Interviewer: What surface does this binder cover?

Designer: A patch on an alpha/beta fold hydrolase from Streptosporangiales, where helices and loops present a mix of acidic and hydrophobic side chains. The 64-residue minibinder meets it with strands, loops and a helix. Both the structures and the binding outcomes are computed predictions, not measurements.

Interviewer: The target sequence is: MGSWVWEGVAEGLRARGHSVHPVTLSGLAEFGADVSEIGIERHVEDVASVVGALDQVILVSHSTSGLVAGVVADRSPDRVVHSVYVEAFVPHDGRSAIDAFGEPLRTAELRLIEEHEGRWPTPDAEAVADGQGLTSEQAKWLTDRLIDHPGRPLTEPIRLTRPVAERRATYVVCGLEHFDGRLPADVERLRSSPTWRFRTLDTGIWPMVSAPGELVALLDEVGAEVAAEVAAEADRPDAARREPEGDHPTTP

The starting binder is: MVGIARSDKRKLLVYIYYYEDDDMYIIDYAVFSDNGVRPRYLFLYFRKNGLIRFLKRKGYRIIR

Predicted complex (target, then binder):
């Protein structure tokens, strides 16, 4: 989805003094765009070009854009000081987003992309309203604006030089009750990493729509924690003073 | 696929898949009408008891 879905959260964060840089990935700016040439590297470049102009970035991702955020953090470890995965796919070296699905669902989703001219189709408002804690109005607002996702960024594997567990990150869990307190295995394993933190929001998997005020407060808290950590590291002997910048990554 | 649940009130089906390796259930939504069923890849993940509670709370009944 495009950067438009983050606009309410972005406004809330700016009101609290954050510099916010929402990114719309290639092929997600308008309906019906030709996406045949848009692979995962193009999406990585879309984010990396913004990050390359910034310092002390907190990179926020949702859903499948977690893979893009993971690659950008891996390639720019001096600029990306923290990552926030808001109900996002966990990036793994050598894996694609679609590899998160087991069979037969993985094959079915690959065929769906093929049947929709290389695009991953958007959900209906009724399904979103039912499962995500959205009002009918919120679900319609969201689904009226969703653009079918380019397929290649979802099917192409990523490369990481280090496991994502070695990066500094926060995972934001929505719907913890679905798991009886034990998250999916790849997310749950990150609890043992000393550089990963876990936060919860009692809402559906689109918290930027269903609970934007709570998401703003959560991201502001993460920002303050990261800023304090960076300041403490910079205040050691010979350190230069710096301010943290940037919050939002791409949409799924 | 290990099951299908239906809500006539909401005009929704959920297809239920089981991931043995991770002991996870995944639901995949579909919208139905008099003219057919449209699959809608909005996936939610559950442990078994979480899925049972979700289906009961939302008023789904198992049909397969």
């Amino acid at each position: 989805m495009g950067s438009w879905v983050w606009e309410g959260v972005a406004e809330g964060l700016r009101a609290r003094g954050h510099s916010v840089h929402p990114v719309t990935l290639s092929g997600l700016a308008e309906f019906g765009a030709d996406v045949s040439e848009i692979g995962i590297e193009r999406h990585v470049e879309d984010v990396a070009s913004v990050v390359g102009a910034l310092d002390q970035v907190i990179l926020v991702s949702h859903s499948t854009s977690g893979l893009v955020a993971g690659v950008v953090a891996d390639r720019s470890p001096d600029r990306v000081v923290h990552s926030v995965y808001v109900e996002a796919f966990v990036p793994h070296d050598g894996r694609s987003a679609i590899d998160a699905f087991g069979e037969p669902l993985r094959t079915a989703e690959l065929r769906l992309i093929e049947e929709h001219e290389g695009r991953w189709p958007t959900p209906d408002a009724e399904a979103v309203a039912d499962g995500q804690g959205l009002t009918s109005e919120q679900a319609k607002w969201l689904t009226d604006r969703l653009i079918d996702h380019p397929g290649r960024p979802l099917t192409e594997p990523i490369r990481l030089t280090r496991p994502v567990a070695e990066r500094r990150a926060t995972y934001v869990v929505c719907g913890l009750e679905h798991f009886d307190g034990r998250l999916p295995a790849d997310v749950e394993r990150l609890r043992s990493s000393p550089t990963w933190r876990f936060r919860t929001l009692d809402t559906g998997i689109w918290p930027m729509v269903s609970a934007p005020g709570e998401l703003v407060a959560l991201l502001d808290e993460v920002g303050a924690e990261v800023a304090a950590e960076v300041a403490a590291e910079a205040d050691r002997p010979d350190a230069a003073r710096r301010e943290p910048e940037g919050d939002h990554p791409t949409t799924p | 696929m290990v099951g299908i649940a239906r809500s006539d009130k909401r005009k929704l089906l959920v297809y239920i898949y089981y991931y043995e390796d991770d002991d996870m259930y995944i639901i995949d939504y579909a919208v139905f009408s008099d003219n057919g069923v449209r699959p809608r890849y909005l996936f939610l993940y559950f442990r078994k008891n979480g899925l049972i509670r979700f289906l009961k709370r939302k008023g789904y009944r198992i049909i397969r």

What happens with L44T/F54R in the binder?

Designer: It ranks worse than the start. Binder L44, on a strand, rests against target G131, while F54, on the helix, grazes target D130, G131 and H178. The variant cannot be placed reliably, so its contacts are unknown. Losing hydrophobic side chains may disturb the interface or the binder's fold, but neither change can be blamed individually.

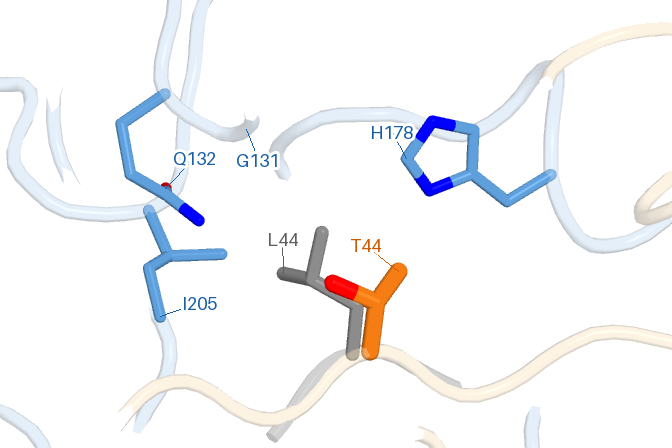
L44T, laid onto the earlier design's pose, with the old side chain gray, the new one orange and target G131, Q132, H178 and I205 blue. Dashes in these pictures mark polar contacts in a single prediction; a bond that most other predictions lack is treated as absent in the text.

Interviewer: And R40H/R57L?

Designer: That also ranks worse. In the starting binder, loop residue R40 forms a salt bridge with target D124, and helix residue R57 forms one with target E177. Giving up those charge pairs could be the cost, though the variant has no dependable pose to confirm it.

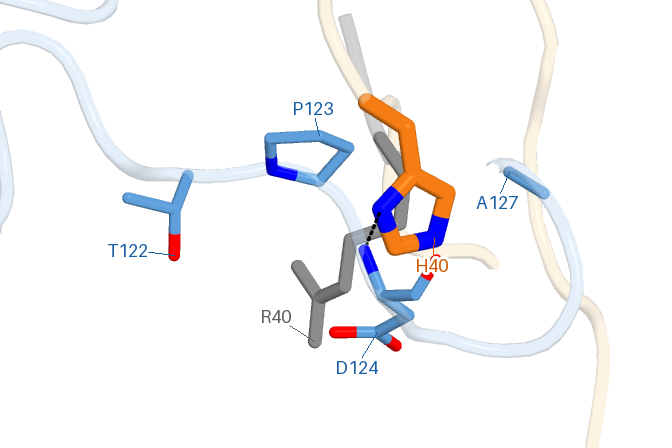
R40H beside target T122, P123, D124 and A127.

Interviewer: What does R47W do?

Designer: It ranks worse, so the start remains the best design so far. From a binder loop, R47 lies against target F179 and R182 and hydrogen-bonds to the backbone of H178, R182 and L183. Tryptophan probably cannot reproduce arginine's flexible, polar reach, but where this variant sits is uncertain.

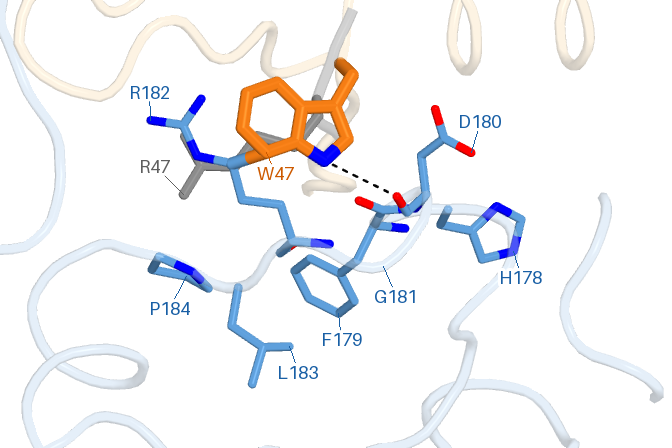
R47W with the target stretch from H178 to P184.

Interviewer: How about R40Q?

Designer: This variant ranks far better and becomes the best design so far. The salt bridge to target D124 gives way to hydrogen bonds with both its side chain and its backbone, and the glutamine also touches target A127. Elsewhere, binder Y29 gains a hydrogen bond to the backbone of target G131, and binder L42 reaches target Q132. A shorter, neutral amide seems to fit here better than an opposing charge.

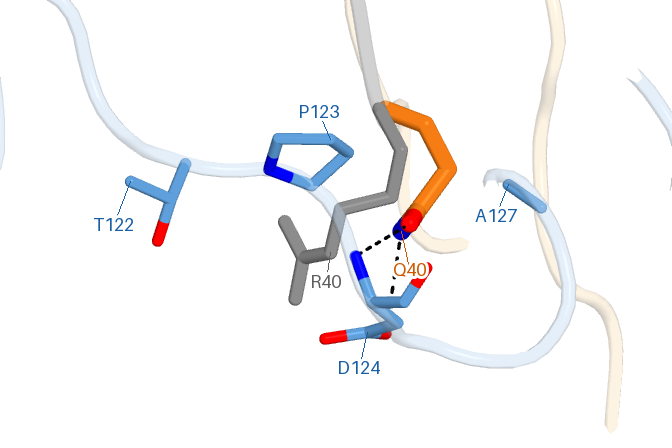
R40Q beside target T122, P123, D124 and A127.

Interviewer: With Q40 in place, what about F43N/F46L?

Designer: It ranks far worse. Both positions lie on one binder strand. F43 nestles against target F101, L105 and E109, whereas asparagine only brushes F101 and E177. Position 46 trades target H178 for F179. The whole binder shifts, and its M24 leaves target F179 and P184. Lost aromatic packing is a plausible cause, though either change could contribute.

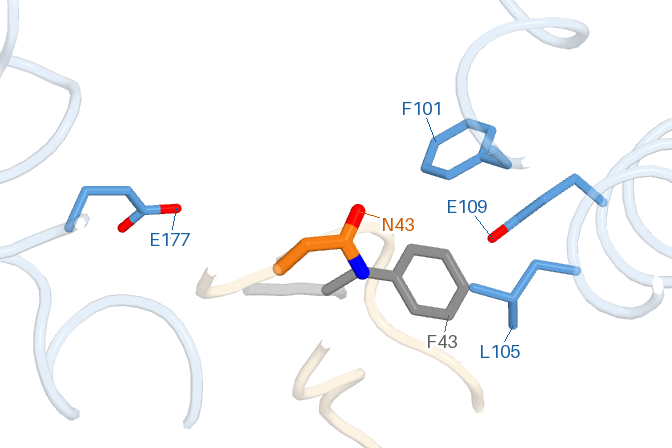
F43N with target F101, L105, E109 and E177.

Interviewer: And F43E/R47F?

Designer: The pair ranks worse. Glutamate gives up the packing of binder F43 and brings a negative charge near target E109. Phenylalanine at 47 keeps the backbone-to-backbone bond with target H178 but loses the hydrogen bonds to R182 and L183. Repulsion, lost packing and lost bonds may all matter.

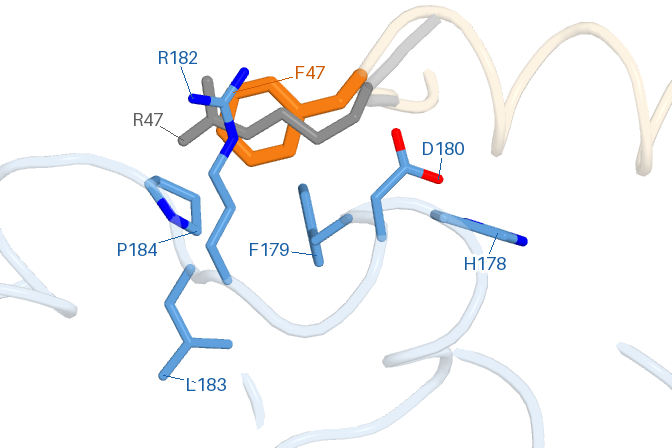
R47F among target H178, F179, D180, R182, L183 and P184.

Interviewer: What comes of R10K?

Designer: It ranks about the same and is not carried forward. Either side chain at this binder loop position makes a salt bridge with target D130, which suggests that the charge matters more than the group carrying it.

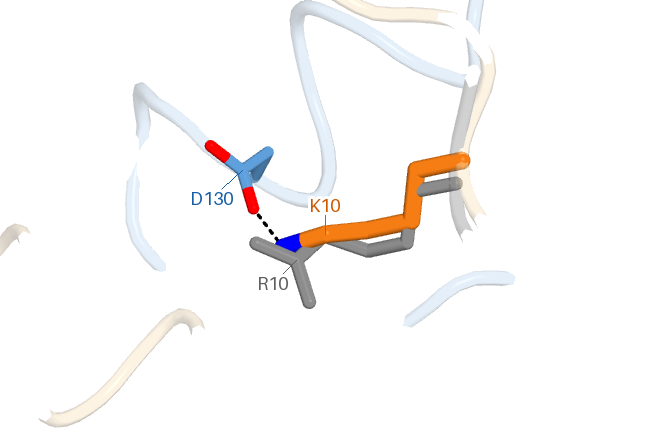
R10K next to target D130.

Interviewer: How does Y19D fare?

Designer: It ranks worse. Binder Y19 extends from a strand to lie on target G102 and E103 and hydrogen-bond to their backbone. Aspartate makes no consistent contact with the target. It is probably too short, and its charge is a poor match for E103.

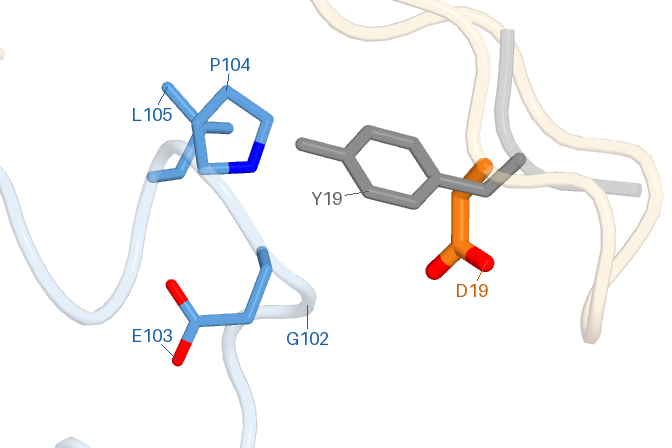
Y19D with target G102, E103, P104 and L105.

Interviewer: What about F46H?

Designer: Histidine ranks worse there. Like binder F46, it sits against target H178, and it even adds a hydrogen bond, so the local contacts do not explain the result. Binder Y17 loses target P104 and binder Y29 loses target G131, but other contacts appear. An extra hydrogen bond does not guarantee a better design.

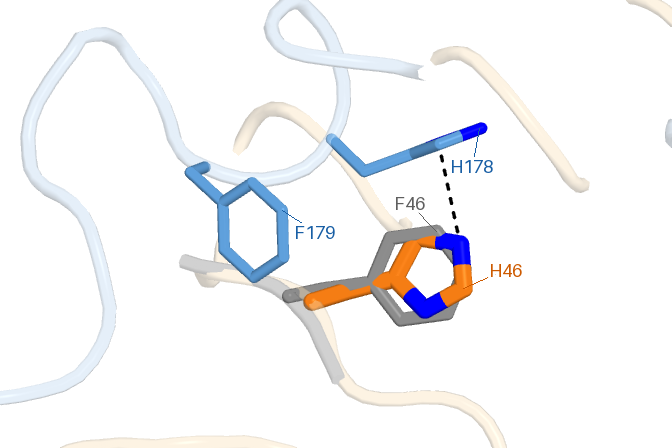
F46H beside target H178 and F179.

Interviewer: And K58Q?

Designer: That ranks better, so Q58 joins Q40 in the best design so far. On the binder's helix, lysine hydrogen-bonds to the backbone of target D130, while glutamine bonds to its side chain. Binder F43 also gains target W120 and binder L44 gains target I205, although the contacts of binder Y29 with target G131 and binder L42 with target Q132 disappear. The benefit may come from the new bond or from this adjusted hydrophobic packing.

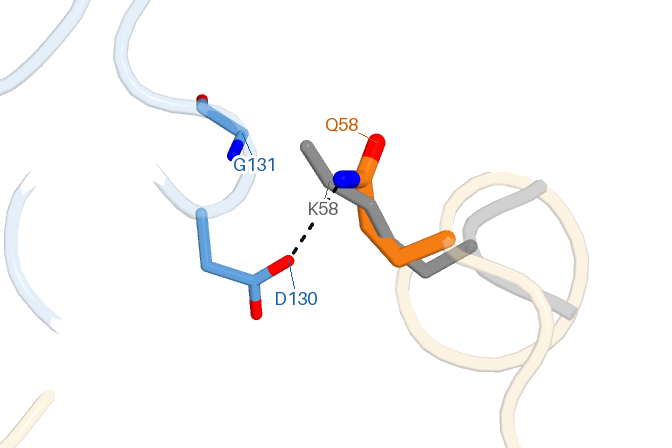
K58Q beside target D130 and G131.

Interviewer: What does G50H do to that design?

Designer: It ranks far worse. G50, in the binder's helix, uses its backbone to hydrogen-bond with target D180. Histidine presses against target F179 and D180 instead, and binder M24 loses its contact with F179. The likely reading is that having no side chain lets the helix approach closely.

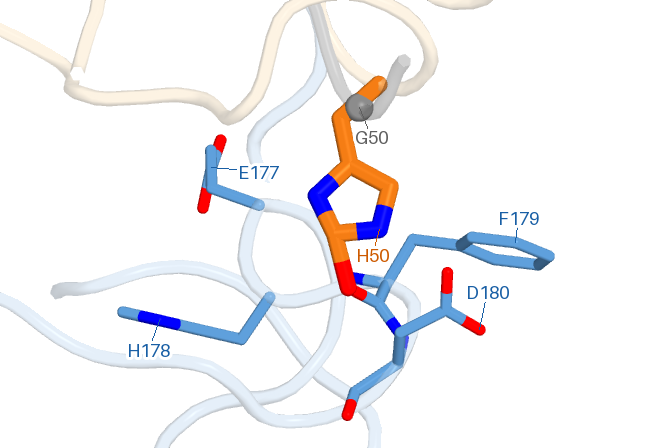
G50H with target E177, H178, F179 and D180.

Interviewer: How about Q40W?

Designer: Tryptophan ranks far worse. It lies along target T122, P123 and D124, but glutamine's hydrogen bonds to D124 and its contact with A127 are gone. Together with the arginine comparison, this suggests that the binder's loop needs well-placed hydrogen bonds more than bulk or charge.

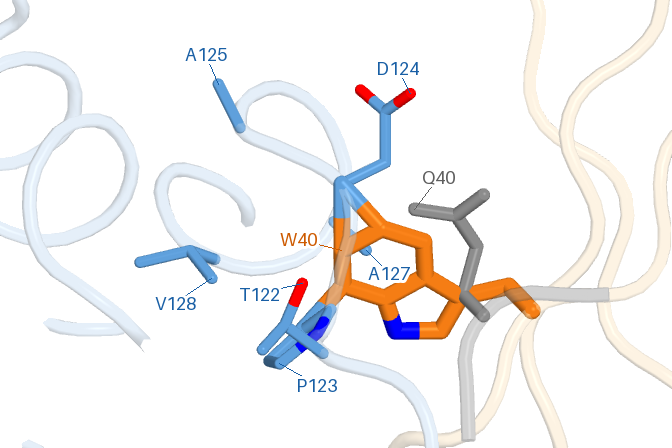
Q40W with the target stretch from T122 to V128.

Interviewer: And Y17L/N49Y?

Designer: This variant ranks far worse. Beforehand, binder Y17, on a strand, covers target P104 and L105, while N49, on the helix, hardly reaches target D180. Afterwards there is no trustworthy placement, so I cannot say whether removing one ring or adding the other does the damage.

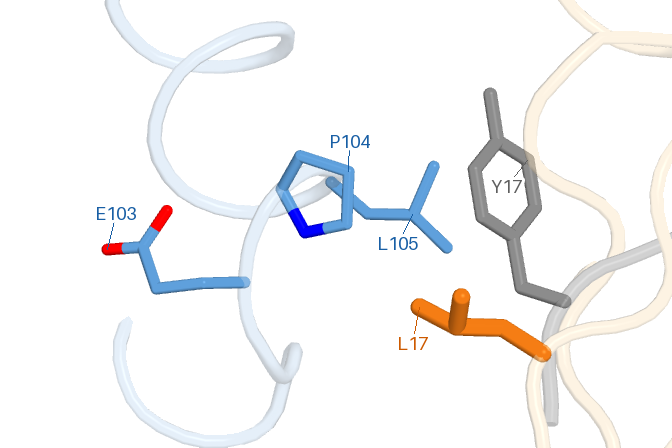
Y17L near target E103, P104 and L105.

Interviewer: What about Y17R alone?

Designer: It too ranks far worse, and here position 17 is isolated. The modelled pose is too uncertain to read, but target P104 and L105 offer a nonpolar surface that presumably suits tyrosine's flat ring better than a charged, flexible chain.

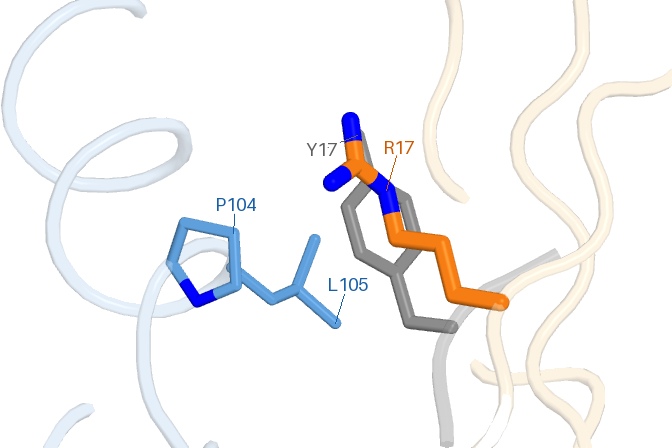
Y17R near target P104 and L105.

Interviewer: What happens with R10K/V31K?

Designer: The combination ranks better, and both changes are kept. Binder K10 preserves the salt bridge with target D130. On a binder strand, V31 only skims target D124 and E126, whereas lysine forms salt bridges with both. Binder Q58 also moves its hydrogen bond from target D130 to the backbone of G131. Since R10K alone makes little difference in an earlier design, V31K is the likelier source of the gain.

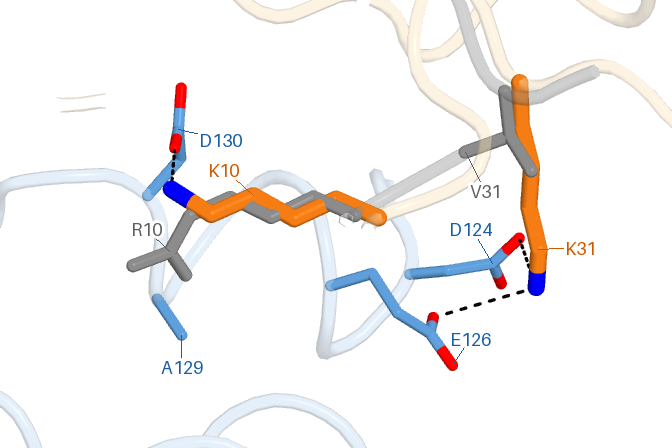
R10K/V31K with target D124, E126, A129 and D130.

Interviewer: And I26F/F43I?

Designer: That ranks worse and is set aside. Both are binder strand positions. Residue 26 touches target L105 either way, but isoleucine at 43 keeps only L105, losing target F101, E109 and W120. Binder Y17 also comes away from target P104 and L105. A ring at 26 apparently does not replace one at 43, although the effects cannot be separated.

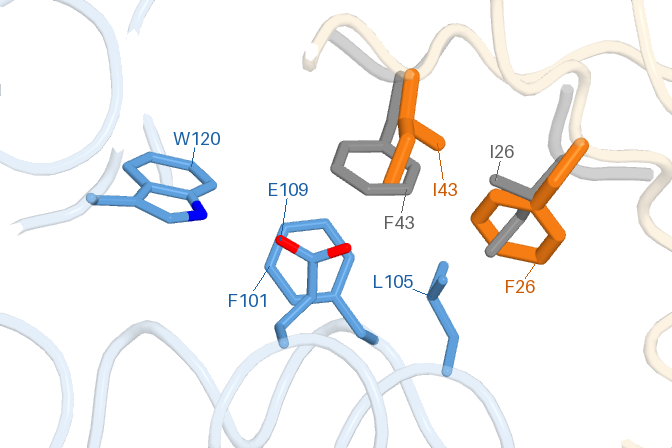
I26F/F43I with target F101, L105, E109 and W120.

Interviewer: Which design is best overall?

Designer: The one carrying R10K/V31K/R40Q/K58Q. It ranks far better than the start, and its interface is predicted with confidence. Its sequence is: MVGIARSDKKKLLVYIYYYEDDDMYIIDYAKFSDNGVRPQYLFLYFRKNGLIRFLKRQGYRIIR

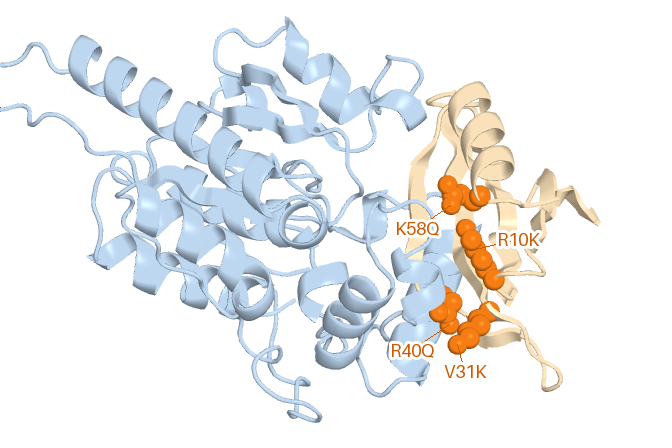
The whole final complex, with the target pale blue, the binder pale orange and the side chains that differ from the start as orange spheres.

Interviewer: So what does this target want from a binder?

Designer: Along the target's acidic stretch from D124 to D130, the predictions favor a mixture of charges and amides. That means lysine at binder position 31, lysine or arginine at 10, and glutamine at 58 and especially 40. An acidic neighbor does not always call for a positive side chain.

Around target F101 to L105, they favor aromatic binder residues: Y17 for packing, Y19 for reaching the backbone, and probably F43, whose replacements all come paired with other changes. Along target E177 to L183, they favor binder F46 against H178, R47 for its hydrogen bonds to the target backbone, and glycine at 50 for a close approach.

The predictions argue against bulky rings at binder positions 40, 47 and 50, histidine at 46, and charged replacements for the tyrosines at 17 and 19. Keeping binder L44, F54 and R57 also looks prudent, though that rests only on paired changes.